# Mutating an antibody Fv against RimI

The target is ribosomal protein S18 acetylase RimI from Lactobacillaceae.

Target sequence, possibly a single domain: MIRNAKVTDADAIQKLNQAELGYDYAIEKTAANLKKLLSDAKHHLLLVFEDNATKKVVAYLHAELYEEIYFDPMYNILALAVSHSYQQQGIGTKLMGELEKRAISHGINEIRLNSGEQRIKAHQFYEKLGYITNKKQKRFGKKLI

Starting heavy (HC) and light (LC) variable domains, each numbered sequentially: VH: QVQLQESGPGLVKPSETLSLTCTVSGFSVSNYHLHWVRQAPGKGLEWLGVIYTSGGTDYNTPFTSRLTISVDTSKNQFSLKLSSVTAADTAVYYCARRDAAALGHWGQGTLVTVSS VL: EIVLTQSPDFQSVTPKEKVTITCRASQSVGVRLHWYQQKPDQSPKLLIKHAVLLESGIPSRFSGSGSGTDFTLTINSLEAEDAATYYCQQSLISPWTFGQGTKLEIK

Structure prediction before any mutation:
């Protein structure tokens, strides 16, 4: 079943981030970030898929309110991860469907995301859901210390 | 103004290939996912398949071996080929453009009869 | 494949009455359920997208409700021009599927 994330989901989310997204972030820092994001429900939507039989969290989706002076507000997907052993069961599609429902109920008419060029399976997934790619971007960063 | 128009032969012999073209105006075929839907006389609507902006396709299960959807961006057209037709393939064929998750713009439809 | 079952198959209706048409999905489709109107010898016309969103140019007497498996199309104060066949359609899981249709006639 799909539900809002809880602070107690931090361990499952950390493992999903490591195994499926390739981020090796410490559990204590992950829990702290999750707690902070959950306290800001106006700007952050965090959904989990909980397997009814095992009660394990096997997938999650994180979207943020994305605002620019020159566009209507959107949701921007920051993460979507499904446990490898639960893939190919439509869980990612169900999470996206719930995101779309939440967007409509909040008056948000557009969902956008960036996906790394190498993530071919993810591109196919979003394309089948009707997402259109029409822009390429370079990622620039600078450490200040 | 967005418009879609189907064209092709109205009569096709059994075992031959049904070939239709959808000519569009008011948008580029390269910017939208494009669908084919058919309707047998007196029956409901049946989704045939889609071609994505990437050139990838998805086809309804009964048609995976017989159906080809393709795009010609230079002519702003997309097409349908359905091989090895039988009388069961007699239908009105519609081309349609996906707007977000739904089919917001449709052609007028063209009747194709499969008969000797 | 997701089966969509509409009810009723056919309804004869008096002008100015409220009409409801239901669509039930064999498994959840979230809000990816859309409604189309088809008049005789015409192509389908999108009325409602994402279960509840009225398409531009569609009269406000049309509305949609529901999510998951149970959906309703409502026509408040039916007009003679609303005589048509109505289809629900899901776009969550390939292959896309349509309901069998509901034909409305005016008494």
């Amino acid at each position: 079943m799909i539900r809002n994330a809880k602070v107690t989901d931090a361990d499952a989310i950390q493992k999903l981030n490591q195994a499926e997204l390739g981020y090796d972030y410490a559990i204590e820092k992950t829990a702290a970030n999750l707690k902070k994001l959950l306290s800001d429900a106006k700007h952050h939507l965090l959904l989990v898929f909980e397997d009814n039989a095992t009660k394990k969290v096997v997938a999650y989706l994180h979207a943020e309110l994305y605002e620019e002076i020159y566009f209507d507000p959107m949701y921007n997907i920051l993460a979507l991860a499904v446990s490898h052993s639960y893939q190919q069961q439509g869980i990612g599609t169900k999470l996206m469907g719930e995101l779309e429902k939440r967007a409509i109920s909040h008056g948000i008419n557009e969902i956008r995301l960036n996906s790394g060029e190498q993530r071919i399976k993810a591109h196919q997934f979003y394309e089948k859901l009707g997402y259109i790619t029409n822009k390429k971007q370079k990622r620039f960063g600078k450490k200040l210390i | 103004q967005v418009q879609l128009q189907e064209s092709g032969p109205g009569l096709v012999k059994p075992s031959e290939t049904l070939s239709l073209t959808c000519t569009v105006s008011g948008f580029s075929v390269s910017n939208y996912h494009l669908h084919w839907v058919r309707q047998a006389p007196g029956k409901g609507l049946e989704w045939l398949g889609v071609i994505y902006t990437s050139g990838g396709t998805d086809y309804n299960t009964p048609f995976t071996s017989r159906l080809t959807i393709s795009v010609d961006t230079s002519k702003n057209q997309f097409s349908l080929k359905l091989s090895s037709v039988t009388a069961a393939d007699t239908a009105v064929y519609y081309c349609a453009r996906r707007d977000a998750a739904a089919l917001g713009h449709w052609g007028q439809g063209t009747l194709v009869t499969v008969s000797s | 494949e997701i089966v969509l079952t509409q009810s009723p198959d056919f309804q004869s209706v008096t002008p100015k009455e409220k009409v409801t048409i239901t669509c039930r999905a064999s498994q959840s489709v979230g809000v990816r359920l859309h409604w189309y109107q088809q008049k005789p010898d015409q192509s389908p016309k999108l009325l409602i997208k994402h279960a509840v969103l009225l398409e531009s140019g569609i009269p406000s007497r049309f509305s949609g409700s529901g999510s998951g498996t149970d959906f309703t199309l409502t026509i408040n104060s039916l007009e003679a021009e609303d005589a048509a066949t109505y289809y629900c359609q899901q776009s969550l899981i390939s292959p896309w599927t349509f309901g069998q249709g509901t034909k409305l006639e005016i008494k």

The structures and binding outcomes here are all predictions, with no experimental measurements behind them.

## Candidate 1: HC R98→Q

Problem: HC R98, in CDR-H3, rests against target G130. What happens with a shorter, neutral glutamine?

Solution: Predicted binding is stronger, and this candidate becomes the reference, the design on which further mutations are made. Glutamine only grazes G130, so the contacts do not explain the gain.

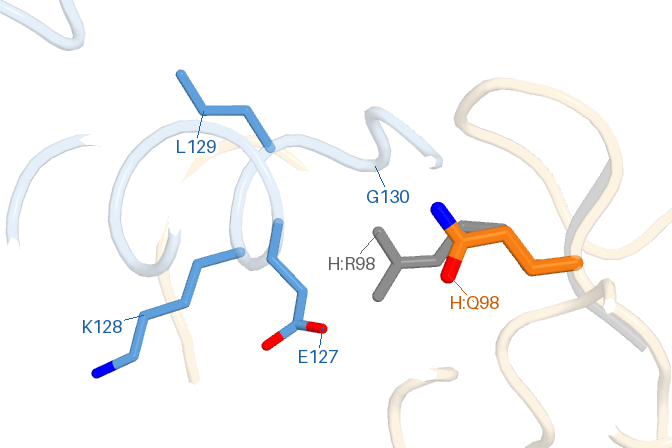
HC R98→Q beside target E127, K128, L129 and G130, with the old side chain gray, the new one orange and target residues blue. Dashes in these pictures mark polar contacts in a single prediction; only those that persist from model to model count as bonds in the text.

## Candidate 2: HC Y52→N + HC T53→P + LC R32→Y

Problem: In CDR-H2, HC Y52 lies against target E127 and K128, while HC T53 brushes E127 and I132. LC R32, in CDR-L1, forms a salt bridge with target E100 and a hydrogen bond to the L129 backbone. How do asparagine, proline and tyrosine fare?

Solution: Computed binding goes down sharply, and the reference stays. No reliable pose emerges. Lost aromatic packing, a proline-constrained loop and the missing salt bridge could each contribute.

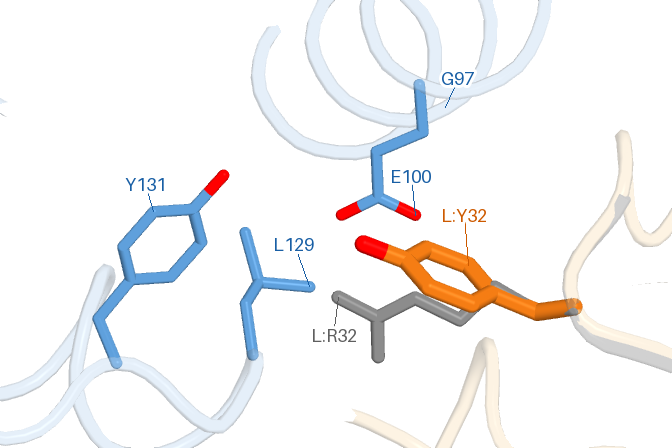
LC R32→Y, overlaid on the reference pose, with target G97, E100, L129 and Y131.

## Candidate 3: HC T53→V

Problem: HC T53 makes only glancing contact with target E127 and I132. Does trading its hydroxyl for a methyl matter?

Solution: Predicted binding is about the same, so threonine stays. Valine settles against I132, and HC H33 gains packing with E127, but these contacts apparently add little.

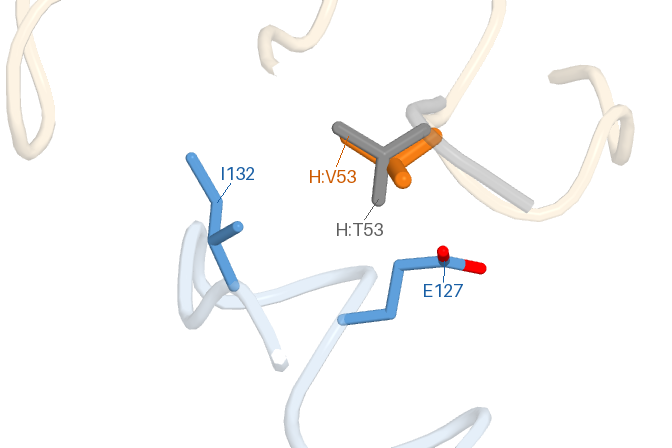
HC T53→V with target E127 and I132.

## Candidate 4: HC H33→W

Problem: HC H33, in CDR-H1, hydrogen-bonds to the backbone of target E127 and Y131 and sits against G130 and I132. What does tryptophan do here?

Solution: It brings a large predicted loss and is dropped. The complex cannot be modelled with confidence. Histidine's compact ring can both donate and accept hydrogen bonds, and a bulky indole probably cannot reproduce that fit to the target backbone.

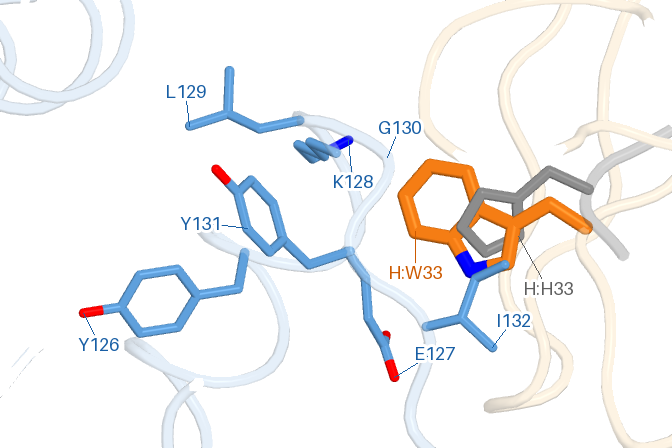
HC H33→W with target Y126 through I132.

## Candidate 5: HC S54→K

Problem: HC S54, in CDR-H2, hydrogen-bonds to target E127 through its backbone and side chain. How does lysine compare?

Solution: Predicted binding is weaker, and serine is retained. The pose is uncertain. Although lysine's charge complements glutamate, its long side chain may be a poor substitute for a hydroxyl at close range.

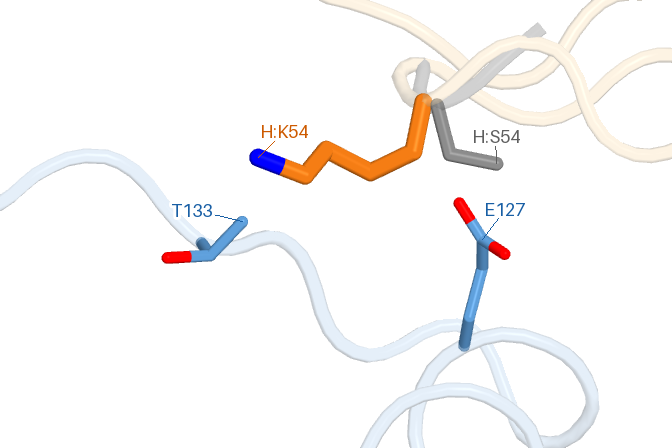
HC S54→K with target E127 and T133.

## Candidate 6: HC H33→Y

Problem: HC H33 holds the target backbone at E127 and Y131. What if tyrosine, another ring capable of hydrogen bonding, takes its place?

Solution: The calculation strongly disfavors it, and histidine remains. There is no dependable pose to inspect. With tryptophan also disfavored, the likely lesson is that this site needs histidine's size and hydrogen-bond geometry.

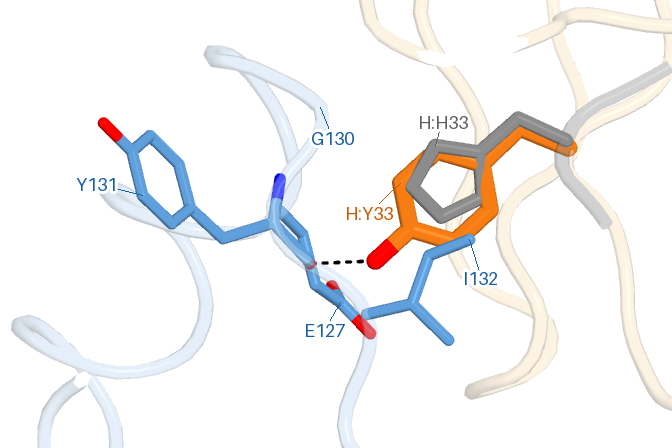
HC H33→Y with target E127, G130, Y131 and I132.

## Candidate 7: HC Y32→D + HC Y52→F + LC L92→F

Problem: HC Y32, in CDR-H1, skims target I132, and HC Y52 meets E127 and K128. LC L92, in CDR-L3, leans on target T93. What comes of an aspartate and two phenylalanines?

Solution: Computed binding holds roughly level, and none is kept. HC D32 still skims I132, HC F52 preserves the ring's contacts, and LC F92 reaches target K94 as well as T93. The effects may be small or may cancel.

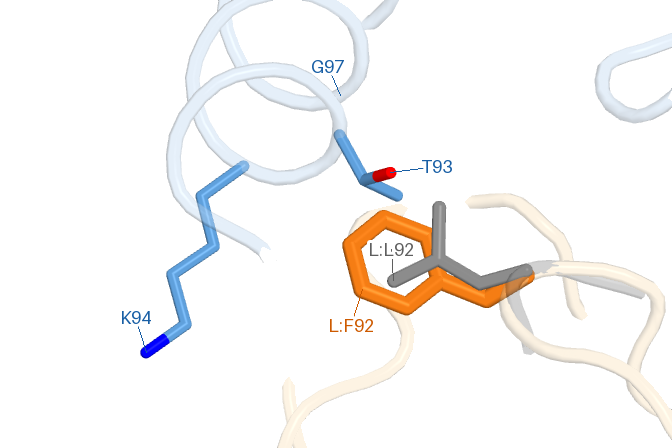
LC L92→F with target T93, K94 and G97.

## Candidate 8: HC A101→S + LC G30→F + LC L92→Y

Problem: HC A101, in CDR-H3, and LC G30, in CDR-L1, have no consistent target contact, while LC L92 touches target T93. What follows from enlarging all three?

Solution: A large predicted gain makes this the new reference. LC F30 lies across target I2 and the helix residues K94, G97 and E98. HC S101 just brushes target L129, and LC Y92 stays on T93. Because G97 has no side chain, it plausibly leaves room for a ring to lie flat on the helix. That makes LC F30 a likely contributor, though its effect is not isolated.

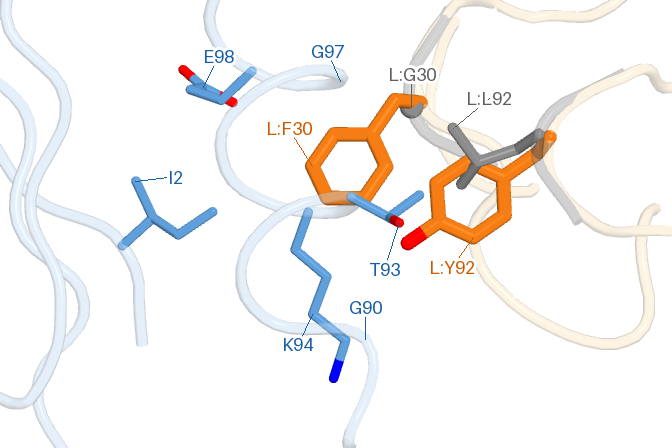
LC G30→F + LC L92→Y with target I2, G90, T93, K94, G97 and E98.

## Candidate 9: HC N31→M + HC Y52→R + HC S101→V

Problem: HC N31, in CDR-H1, lightly touches target I132, HC Y52 lies along E127 and K128, and HC S101 grazes L129. How do methionine, arginine and valine compare?

Solution: Predicted binding is much weaker, so the reference stands. The new residues keep similar contacts, with HC M31 also brushing target N134. However, HC H33 loses its packing against G130 and I132 and its hydrogen bond to the Y131 backbone. Disturbing this unmutated residue may account for the loss.

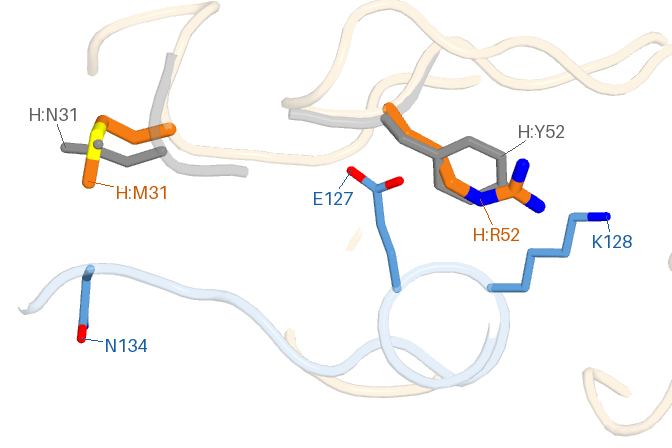
HC Y52→R + HC N31→M with target E127, K128 and N134.

## Candidate 10: HC N31→L + LC R32→T + LC Y92→H

Problem: HC N31 grazes target I132, LC R32 engages E100 and L129, and LC Y92 rests on T93. What do leucine, threonine and histidine change?

Solution: Computed binding goes down, and the mutations are discarded. HC L31 and LC H92 keep their predecessors' contacts, but LC T32 scarcely reaches E100 and loses L129. The missing salt bridge and backbone hydrogen bond are the likeliest cause.

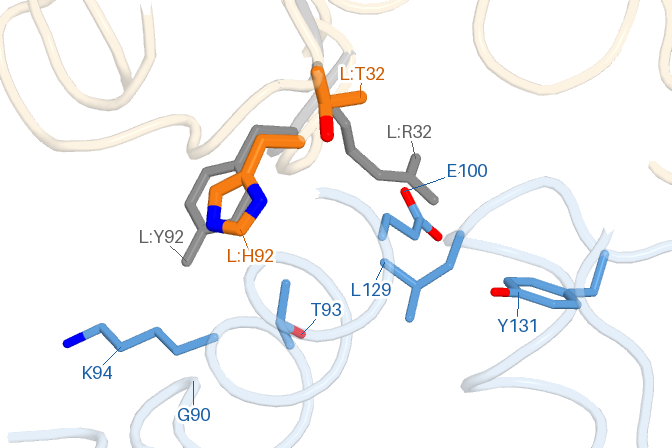
LC Y92→H + LC R32→T with target T93, K94, E100, L129 and Y131.

## Candidate 11: HC Y52→F

Problem: HC Y52 presses against target E127 and K128. What happens when only its hydroxyl is removed?

Solution: Predicted binding is essentially unchanged, and the reference keeps tyrosine. Phenylalanine makes the same contacts, suggesting that the hydroxyl is dispensable.

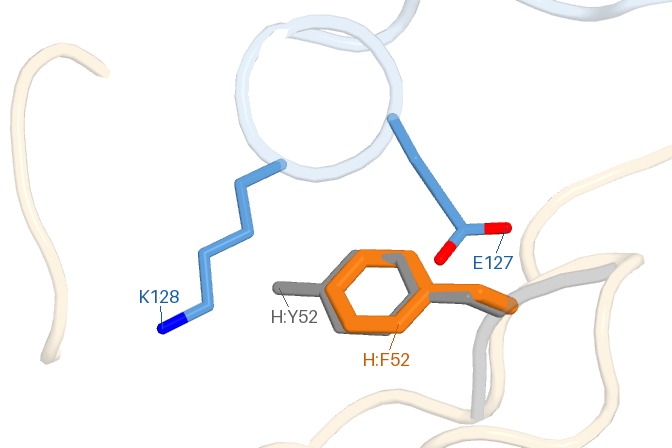
HC Y52→F with target E127 and K128.

## Candidate 12: LC F30→K + LC R32→F + LC Y92→Q

Problem: LC F30 covers target I2, K94, G97 and E98, LC R32 bonds with E100 and L129, and LC Y92 meets T93. What is the effect of lysine, phenylalanine and glutamine?

Solution: The set is heavily disfavored by the calculation and is not adopted. Its placement on the target is unresolved. Giving up both the ring over G97 and the charge pair with E100 is a plausible reason.

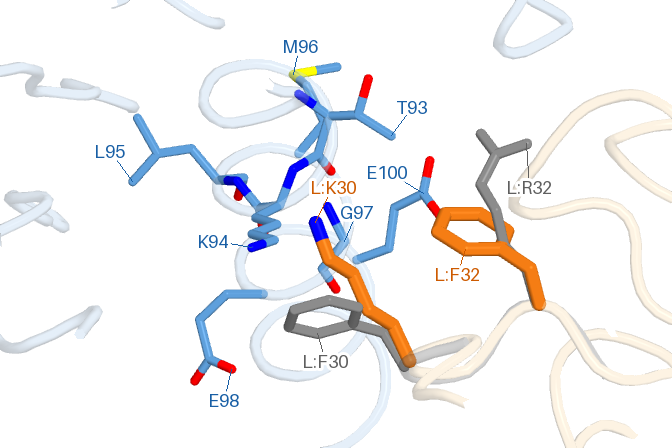
LC F30→K + LC R32→F, overlaid on the reference pose, with target T93 through E98 and E100.

## Candidate 13: HC G56→S

Problem: HC G56, in CDR-H2, makes no lasting contact with the target. Does a small polar side chain make a difference?

Solution: Computed binding hardly moves, so glycine stays. Serine only just reaches target E127, perhaps being too short for a useful hydrogen bond.

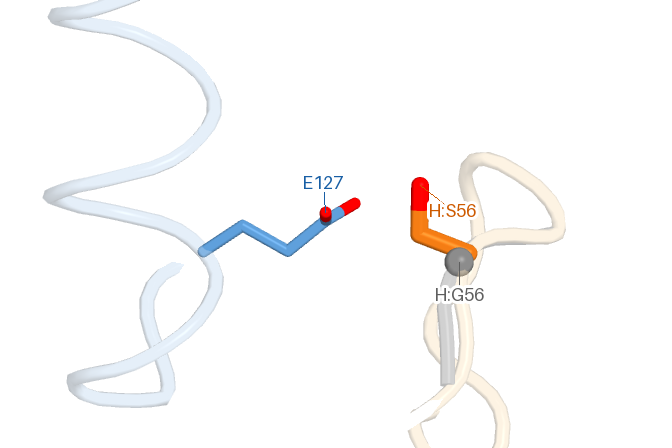
HC G56→S with target E127.

## Candidate 14: HC Y52→F + HC G56→N + LC Y92→L

Problem: HC Y52 contacts target E127 and K128, HC G56 has no regular partner, and LC Y92 sits on target T93. How do phenylalanine, asparagine and a return to leucine fare?

Solution: Computed binding goes up, and all three mutations enter the reference. HC N56 hydrogen-bonds to E127, while HC H33 loses its bond to that residue's backbone. HC F52 and LC L92 preserve the existing packing. Since HC Y52→F alone is neutral, the gain may come from asparagine's longer reach than serine, from the restored leucine, or from the combination.

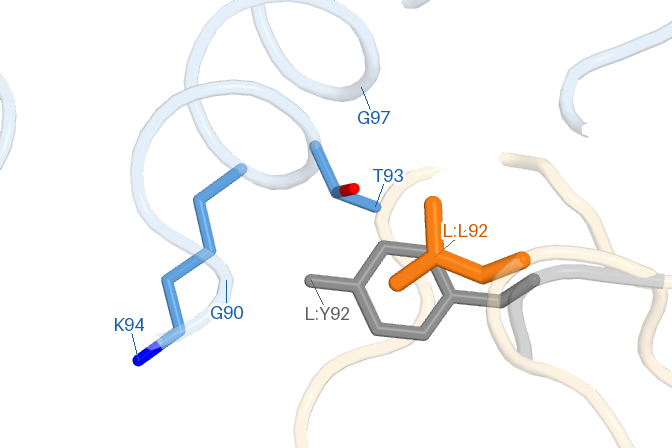
LC Y92→L with target G90, T93, K94 and G97.

## Candidate 15: HC F52→A + LC F30→E + LC L53→W

Problem: HC F52 lies against target E127 and K128, and LC F30 spans I2, K94, G97 and E98. LC L53, in CDR-L2, touches target I104. What results from alanine, glutamate and tryptophan?

Solution: Predicted binding is far weaker, leaving the reference in place. No trustworthy pose is found. Possible causes include the loss of both phenyl rings, repulsion between the new glutamate and target E98, and crowding at I104.

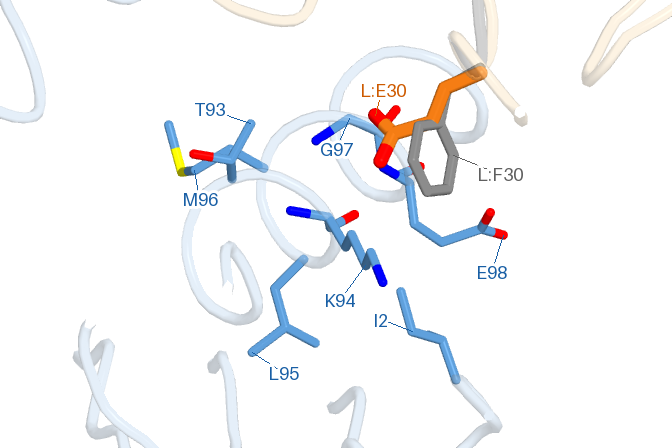
LC F30→E, overlaid on the reference pose, with target I2 and T93 through E98.

## Candidate 16: HC F52→N + HC A100→Y + LC F30→T

Problem: HC F52 meets target E127 and K128, HC A100 in CDR-H3 grazes G130, and LC F30 covers the patch around G97. How do asparagine, tyrosine and threonine perform?

Solution: The predicted loss is large, and the candidate is set aside. HC N52 retains only E127, LC T30 retains only G97, and HC Y100 still merely grazes G130. HC H33 and HC T53 gain hydrogen bonds to E127, but HC N56 loses its own, and HC H33 comes off target I132. The new polar contacts apparently cannot make up for the lost packing.

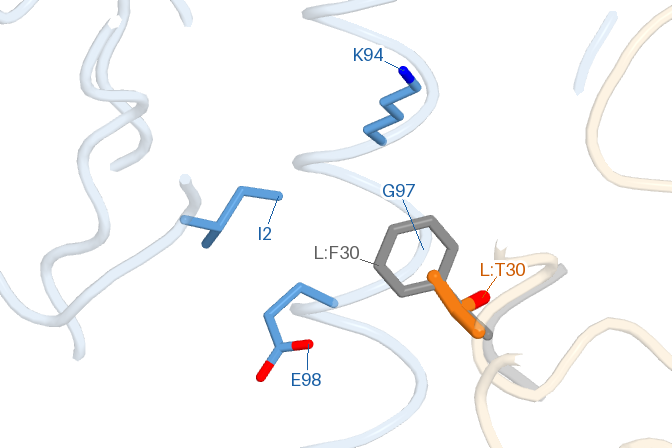
LC F30→T with target I2, K94, G97 and E98.

## The final design and what RimI wants

The best design is candidate 14, with much stronger predicted binding than the start. It carries HC Y52→F + HC G56→N + HC R98→Q + HC A101→S + LC G30→F, and its interface is modelled with confidence.

Final sequences: VH: QVQLQESGPGLVKPSETLSLTCTVSGFSVSNYHLHWVRQAPGKGLEWLGVIFTSGNTDYNTPFTSRLTISVDTSKNQFSLKLSSVTAADTAVYYCARQDASALGHWGQGTLVTVSS VL: EIVLTQSPDFQSVTPKEKVTITCRASQSVFVRLHWYQQKPDQSPKLLIKHAVLLESGIPSRFSGSGSGTDFTLTINSLEAEDAATYYCQQSLISPWTFGQGTKLEIK

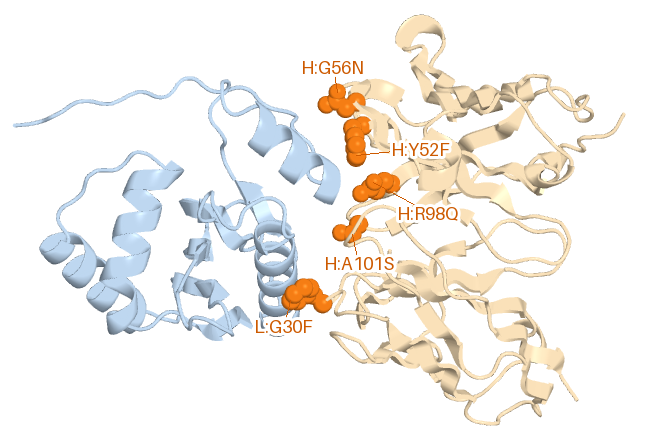
The whole final complex, with the target pale blue, the binder pale orange and side chains that differ from the start as orange spheres.

Along the target helix from T93 to I104, the predictions favor broad nonpolar packing alongside a charge pair. Phenylalanine at LC 30 covers the patch around G97, and arginine at LC 32 links E100 with the L129 backbone, though neither position is mutated alone. LC V31, H50, L53 and S67 add packing around target K101 and I104. LC 92 seems more tolerant, as leucine and several rings all reach T93.

Around target E127 to I132, the predictions favor close-fitting polar groups: histidine at HC 33 against the backbone, serine at HC 54 beside E127, and possibly asparagine at HC 56. Either tyrosine or phenylalanine suits HC 52, and glutamine is preferred to arginine at HC 98.

The calculations argue against larger rings at HC 33 and lysine at HC 54. On the less direct evidence of combined mutations, they also disfavor removing the ring at HC 52 or LC 30, or the arginine at LC 32.